# Reading a minibinder interface on a VRR-NUC domain protein

The binder covers two adjoining surfaces of a bacterial VRR-NUC domain-containing protein: a helical face that mixes hydrophobic and charged side chains, and an exposed strand edge. This 68-residue minibinder meets them with three helices and a strand of its own.

Target sequence: MKFVVQETVFTYPQSLLDAWKNGDKNWIPNELFVPQEVHNQPHYHFGEYYALSKYLELGWSGTAYYPLGEWEVTNPKYNEGRELVAKYVDSTRLDIFRAIRSNKAGGEPDLLLYKEDGSLLFVEVKKQSDRLSQAQIICLAQIKSILNCEVAVAYLAEENQSYVAKTHELELVELPSSWLERN

Starting binder: MSAFEQSDLGKAVRAEAAGLTEEQMRSLGDRVVARAEARGEPLTEEERALVDFFYFPGPAPVERRILN

Predicted structure:
Amino acid sequence: MKFVVQETVFTYPQSLLDAWKNGDKNWIPNELFVPQEVHNQPHYHFGEYYALSKYLELGWSGTAYYPLGEWEVTNPKYNEGRELVAKYVDSTRLDIFRAIRSNKAGGEPDLLLYKEDGSLLFVEVKKQSDRLSQAQIICLAQIKSILNCEVAVAYLAEENQSYVAKTHELELVELPSSWLERN
Amino acid sequence: MSAFEQSDLGKAVRAEAAGLTEEQMRSLGDRVVARAEARGEPLTEEERALVDFFYFPGPAPVERRILN
């Protein structure tokens, strides 16, 4: 089996990112939840909120605050995301996903997107020189194959950047018979 | 080769099982059964295939590779 995901590319003006770093967050759509820490952290979260705004324009709702591979998150900002996962992800598949990942934590996508029909989309956001880590592509593949949920990678290109969307691949390969002896 | 073993789910689960002990495998099977019992419903075809695999895994595990 081969897991394949092609990047979705959105463009942003550098001036918007520069303004964000100086504390100007007025462009965030009113529909989006913005916890106080986003206002207090001028050098973080631009990618998540810019990508969320673009997916809202495409008809999605979404959150950056959801637990997928974690057993307990008590901060109330995760309450909606927790409810979405519990409602729309198959509980048996989620148990398997969580059990398998206990030794491989990390790489959970930045965003959970949803539509009223119950469609879910998990999105990893990248910009500048960011690259998918091995843990991130493995997690995307596990979400697709075990949870049976859609995944995407969103690359945020600065408007003057020359960028070609990349394709990311992961292959499941059967092991030789000697592996069955479990050394 | 069964339809489950050829499915995307079957391949993904077999690949991850290579890193699990027999006890962990049995525990996964037990959780599938427990959820069906909590629903008050018999195992679905997919759930049965998962239980069969977790209790009696096949001879050939699957490994994951990143191709770039």
């Amino acid at each position: 089996m081969k897991f394949v995901v092609q990047e979705t590319v959105f463009t942003y003006p550098q001036s918007l990112l520069d303004a964000w770093k100086n504390g100007d967050k007025n462009w965030i759509p009113n529909e989006l939840f913005v916890p106080q820490e986003v206002h207090n952290q001028p050098h973080y979260h631009f990618g998540e909120y810019y990508a969320l705004s673009k997916y809202l324009e495409l008809g999605w709702s979404g959150t950056a605050y959801y637990p997928l591979g974690e057993w307990e998150v008590t901060n109330p900002k995760y309450n909606e995301g927790r409810e979405l996962v519990a409602k729309y992800v198959d509980s048996t598949r989620l148990d398997i996903f969580r059990a398998i990942r206990s030794n491989k934590a990390g790489g959970e996508p930045d965003l959970l997107l949803y539509k009223e029909d119950g469609s879910l989309l998990f999105v990893e956001v990248k910009k500048q020189s960011d690259r998918l880590s091995q843990a991130q592509i493995i997690c995307l593949a596990q979400i697709k194959s075990i949870l049976n949920c859609e995944v995407a990678v969103a690359y945020l290109a600065e408007e003057n950047q020359s960028y070609v969307a990349k394709t990311h691949e992961l292959e499941l390969v059967e092991l030789p018979s000697s592996w069955l002896e479990r050394n | 080769m069964s339809a489950f073993e050829q499915s995307d789910l079957g391949k993904a689960v077999r690949a991850e099982a290579a890193g699990l002990t027999e006890e962990q495998m049995r525990s996964l099977g037990d959780r599938v059964v427990a959820r069906a019992e909590a629903r008050g419903e018999p195992l679905t075809e997919e759930e049965r295939a998962l239980v069969d695999f977790f209790y009696f895994p096949g001879p050939a595990p699957v490994e994951r590779r990143i191709l770039n």

Every structure and binding effect here is computed, not measured. Each variant is built from and compared with the reference, the best design so far, which is initially the starting binder. Substitutions are always in the binder, and target residues are labelled as such.

## The helical face and the strand edge

Binder L9 rests against target R93, L28 against target I96 and A99, and L50 against target I96. How would L9K, L28V and L50Q change the binder's engagement with the target?

Prediction: They weaken engagement. No reliable bound arrangement emerges. Making two leucines polar and shortening a third probably erodes the hydrophobic contact.

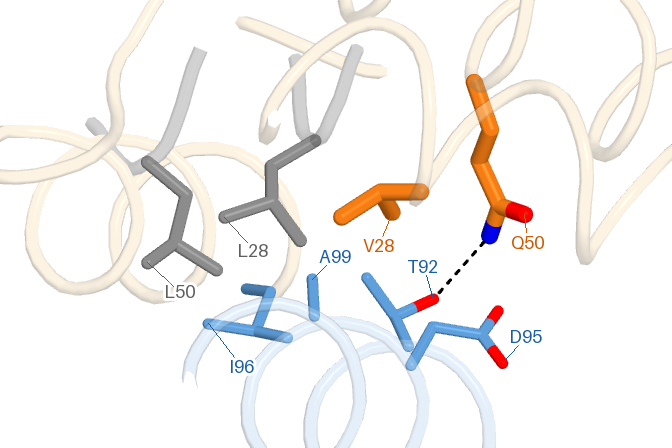
L28V and L50Q near target I96 and A99, with old side chains gray, new ones orange and target residues blue. Here and below, any dashes link polar atoms that lie close in one sampled model; some don't hold up in repeat predictions, and the text doesn't count them.

Binder R35 touches target S91 and forms a salt bridge with target D95. Binder E63 pairs its backbone with target V173 and touches target L175. Do R35H and E63F disrupt association?

Prediction: No, association is about the same. H35 hydrogen-bonds to target D95, while F63 only grazes the target strand. Binder P61 loses contacts and L20 gains one with target A99, so the changes may offset one another. The reference stays.

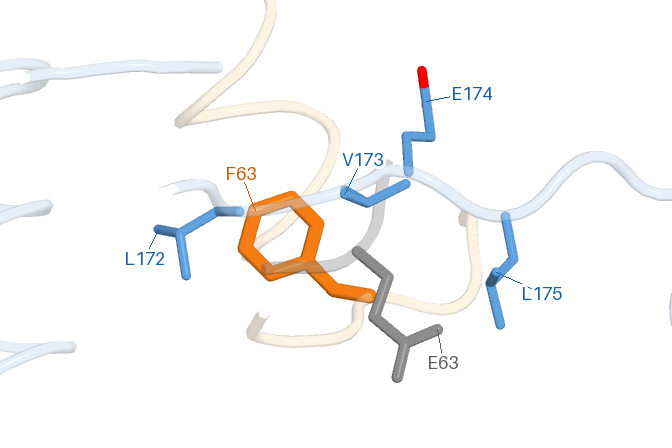
E63F beside target V173, E174 and L175.

Binder A18 grazes target W179, F54 lies on target I96, and R64 meets target I138, L170 and L172. What do A18V, F54L and R64W do to binding?

Prediction: They impair it. The binder's placement becomes uncertain. Losing an aromatic ring at 54 or adding a bulky one at 64 could be responsible.

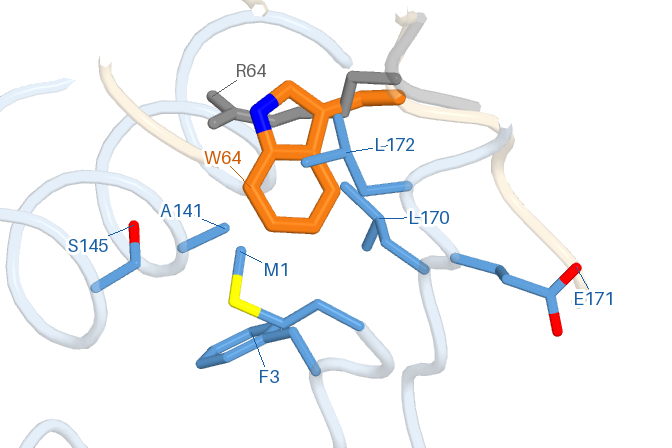
R64W near target L170 and L172.

## Helix 1 and the polar rim

Binder D8 touches target M1, R35 contacts target S91 and pairs with target D95, and A60 brushes target L180. How would D8I, R35N and A60S change engagement?

Prediction: They strengthen it greatly, and this variant becomes the reference. The binder shifts, with I8 against target M1 and S145, N35 hydrogen-bonded to target T92 and D95, and S60 making no lasting contact. Binder R14 loses its salt bridge to target E174. Isoleucine plausibly suits a neighbouring methionine better than aspartate does, but no substitution can be credited alone.

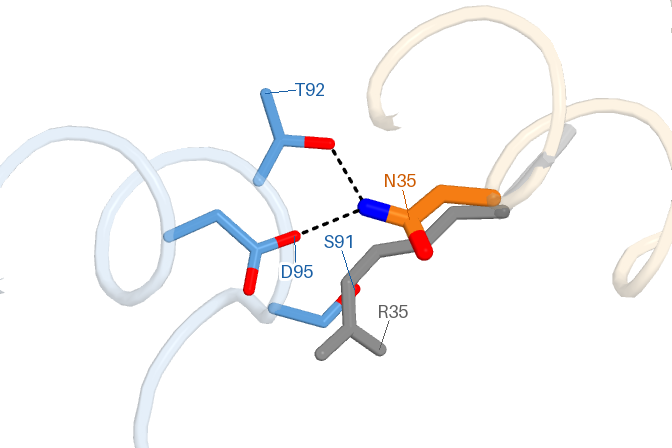
R35N near target S91, T92 and D95, with the old binder laid onto the new pose.

Binder A12 sits against target S145, while A15 and E47 scarcely reach target V173 and T92, respectively. Do A12M, A15I and E47H disrupt association?

Prediction: Yes, severely. Yet all three make contacts: M12 with a patch including target M1 and I146, I15 with target L172 and E174, and H47 with target T92. The binder moves and its L20 leaves target I100, suggesting that added bulk displaces useful packing elsewhere.

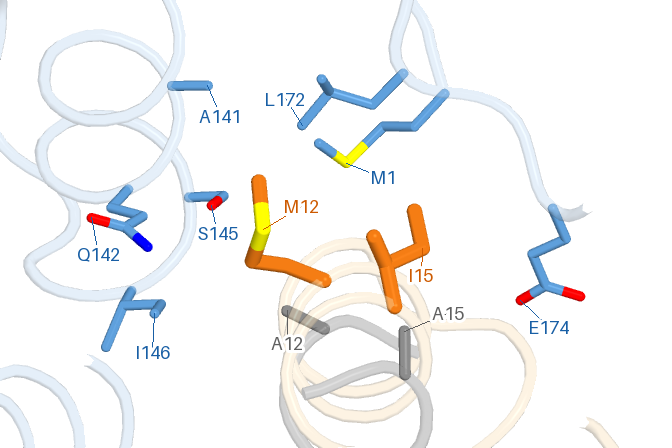
A12M and A15I among target M1, S145, I146, L172 and E174.

Binder L9 now contacts target R93 and I146, and E16 lies against target I100. What is the effect of L9I and E16R on binding?

Prediction: They impair it greatly. No dependable complex is modelled. Isoleucine's branching near the backbone may fit poorly, or the charge reversal may be unwelcome.

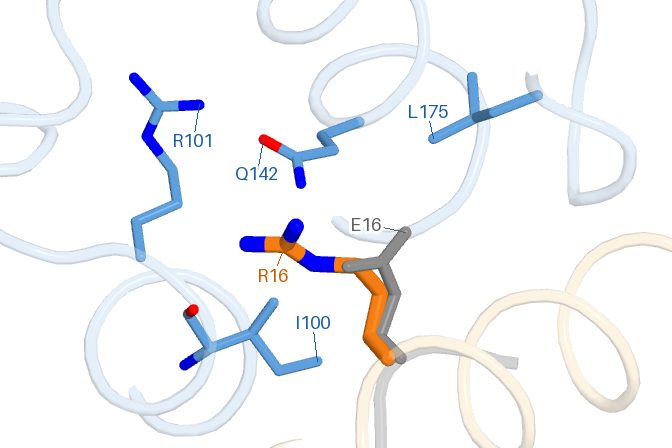
E16R near target I100, R101 and Q142, with the variant laid onto the reference pose.

Binder I8 meets target M1 and S145, next to L9 on target R93 and I146. How would I8T and L9K change engagement?

Prediction: They weaken it sharply. The binder finds no clear position. Both substitutions reduce hydrophobicity, and lysine may also be repelled by target R93.

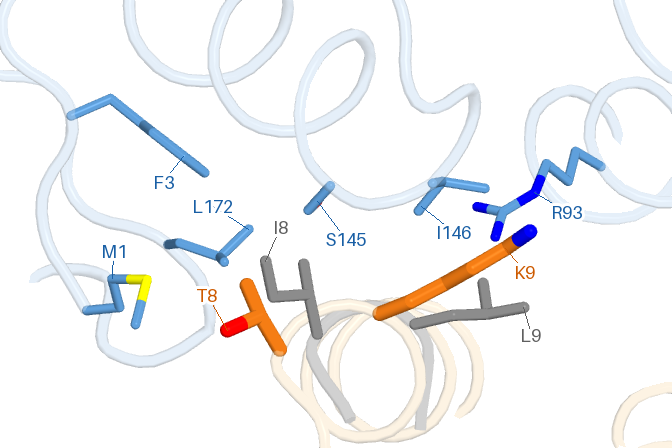
I8T and L9K near target M1, R93 and I146, with the variant laid onto the reference pose.

Binder A12 touches target S145, and N35 hydrogen-bonds to target T92 and D95. Do A12L and N35R disrupt association?

Prediction: Yes, strongly. The bound arrangement is unresolved. Crowding at 12 would fit the earlier methionine variant, though neither variant isolates that position.

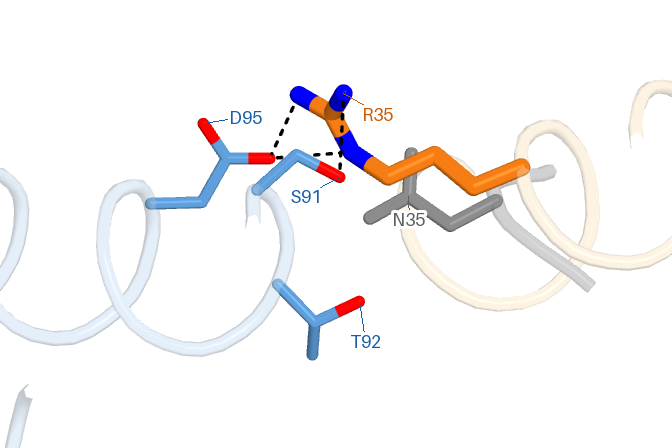
N35R beside target S91, T92 and D95.

## The binder strand and the helical contacts

Binder V62, at the start of the strand, has no persistent target contact in this reference. What does V62Y do to binding?

Prediction: It improves it greatly, and Y62 is carried forward. Tyrosine makes no persistent contact either, but the binder shifts, bringing A15 onto target L172 and E16 into a hydrogen bond with target W179. The benefit may be indirect, and the contacts do not explain the shift.

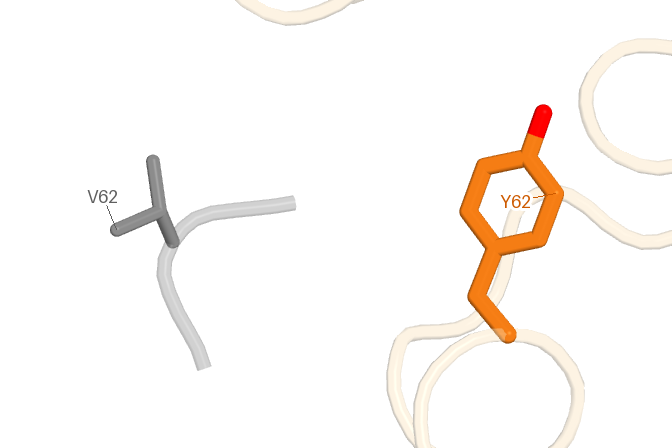
V62Y, with the old binder laid onto the new pose and no target residue close enough to draw.

Binder L9 contacts target R93 and I146, R31 forms a salt bridge with target D95, and F54 covers target I96. How would L9Y, R31A and F54V change engagement?

Prediction: They weaken it greatly. No trustworthy placement results. Alanine cannot keep the salt bridge, valine probably covers less of target I96, and tyrosine may crowd its site.

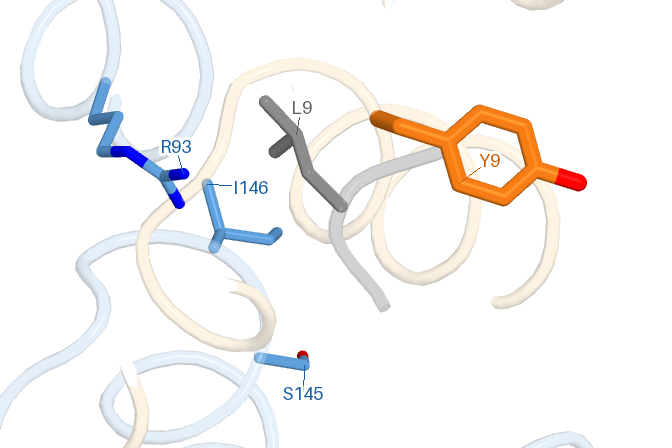
L9Y near target R93, S145 and I146, with the variant laid onto the reference pose.

Binder V32, in helix 2, leans on target T92. Does V32I disrupt association?

Prediction: No, association is essentially unaffected, and the reference keeps valine. I32 still touches target T92. Binder P61 and E63 gain backbone hydrogen bonds while E16 and N35 lose their hydrogen bonds, which may be an even trade.

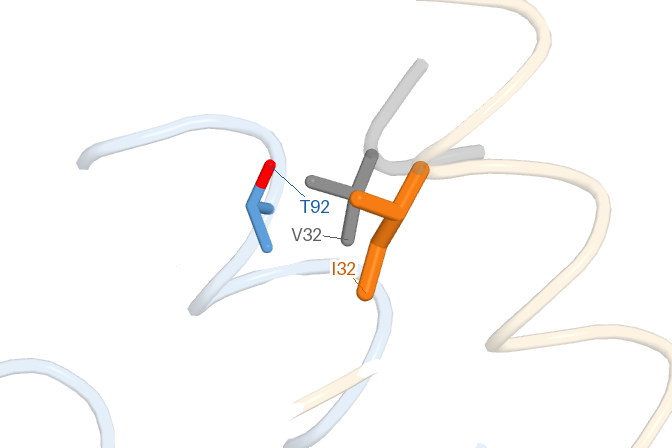
V32I beside target T92.

Binder I8 nestles against target M1, F3 and S145, and F54 against target I96. What is the effect of I8L and F54M on binding?

Prediction: They impair it severely. The model settles on no convincing complex. Both replacements are hydrophobic, so shape probably matters at one or both sites.

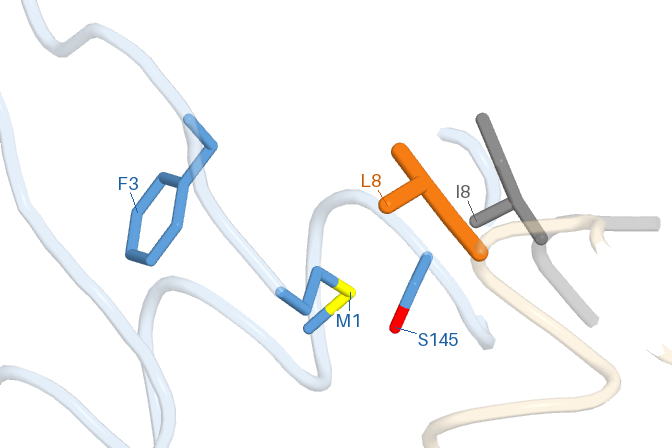
I8L near target M1, F3 and S145.

## Helix 2 and the loop leading into it

Binder L28 lies across target D95, I96 and A99. How would L28M change engagement?

Prediction: It weakens engagement greatly. M28 keeps target I96 and A99 but no longer meets target D95. That modest change hardly explains so large an effect, although branched leucine may fill the site better than flexible methionine.

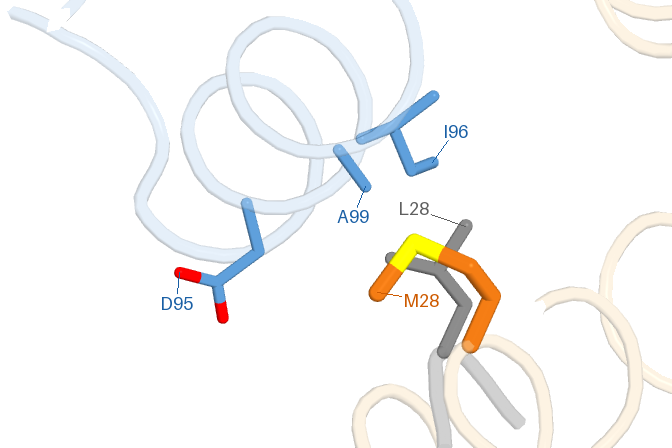
L28M against target D95, I96 and A99.

Binder L20, in the loop, rests on target I100. Does L20I disrupt association?

Prediction: Yes, severely. The binder can no longer be placed reliably. The two side chains are isomers, so the position of the branch probably matters for packing or loop shape.

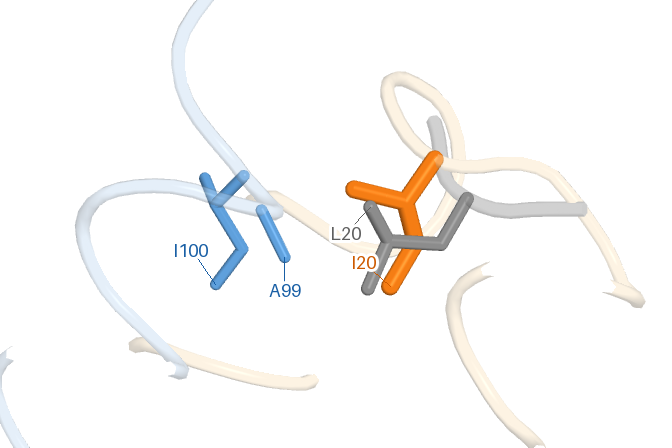
L20I near target A99 and I100.

Binder A18, late in helix 1, makes no lasting target contact, while N35 hydrogen-bonds to target T92 and D95. What do A18P and N35R do to binding?

Prediction: They improve it, and both enter the reference. R35 forms a salt bridge with target D95 and a hydrogen bond to the backbone of target S91. The binder shifts, its V13 reaches target I96, and its P61 and E63 regain backbone pairing, though E16 and V32 each lose a contact. Proline may help shape the turn. Arginine also appears in the much poorer A12L variant, so its value may depend on its companions.

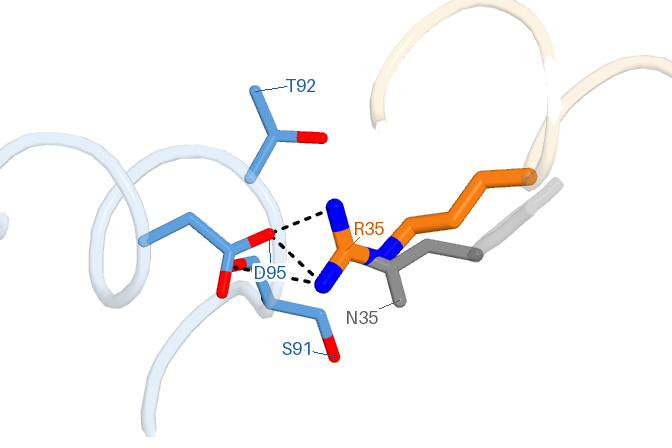
N35R with target S91, T92 and D95.

Binder A12 touches target S145, L20 covers target A99 and I100, and L28 spans target D95, I96 and A99. How would A12E, L20D and L28H change engagement?

Prediction: They weaken it greatly. No well-defined complex emerges, probably because burying charged or polar groups at these close contacts is costly.

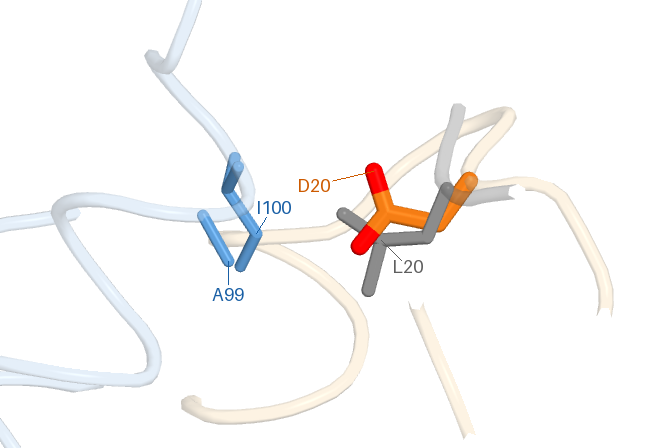
L20D near target A99 and I100, with the variant laid onto the reference pose.

## The whole interface

The best design carries D8I, A18P, A60S and V62Y, with arginine back at 35, and is predicted to bind far better than the start.

Final binder: MSAFEQSILGKAVRAEAPGLTEEQMRSLGDRVVARAEARGEPLTEEERALVDFFYFPGPSPYERRILN

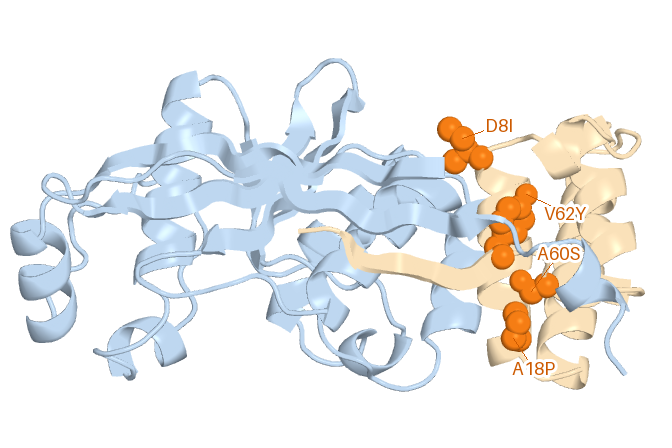
The final complex, with the target pale blue, the binder pale orange and side chains that differ from the start as orange spheres.

The predictions favor closely fitted hydrophobic cover over target I96, A99 and I100. Binder L20 and L28 have the clearest support, since even a conservative substitution at either is very costly. Evidence for L50 and F54 on this patch, I8 beside target M1, L9 beside target I146 and a small alanine at 12 comes only from combined substitutions.

At the polar rim, the favored design pairs binder R31 and R35 with target D95, and E46 with target R93, although position 35 also accommodates other hydrogen-bond donors. Binder P61, E63, R65 and L67 pair through their backbones with target L175, V173, E171 and E169, respectively. Tyrosine is favored over valine at 62, where it finally touches target E174.

The predictions argue against putting polar groups on the hydrophobic patch, adding bulk where helix 1 lies close to the target, and treating similar hydrophobic side chains as interchangeable at 20 and 28.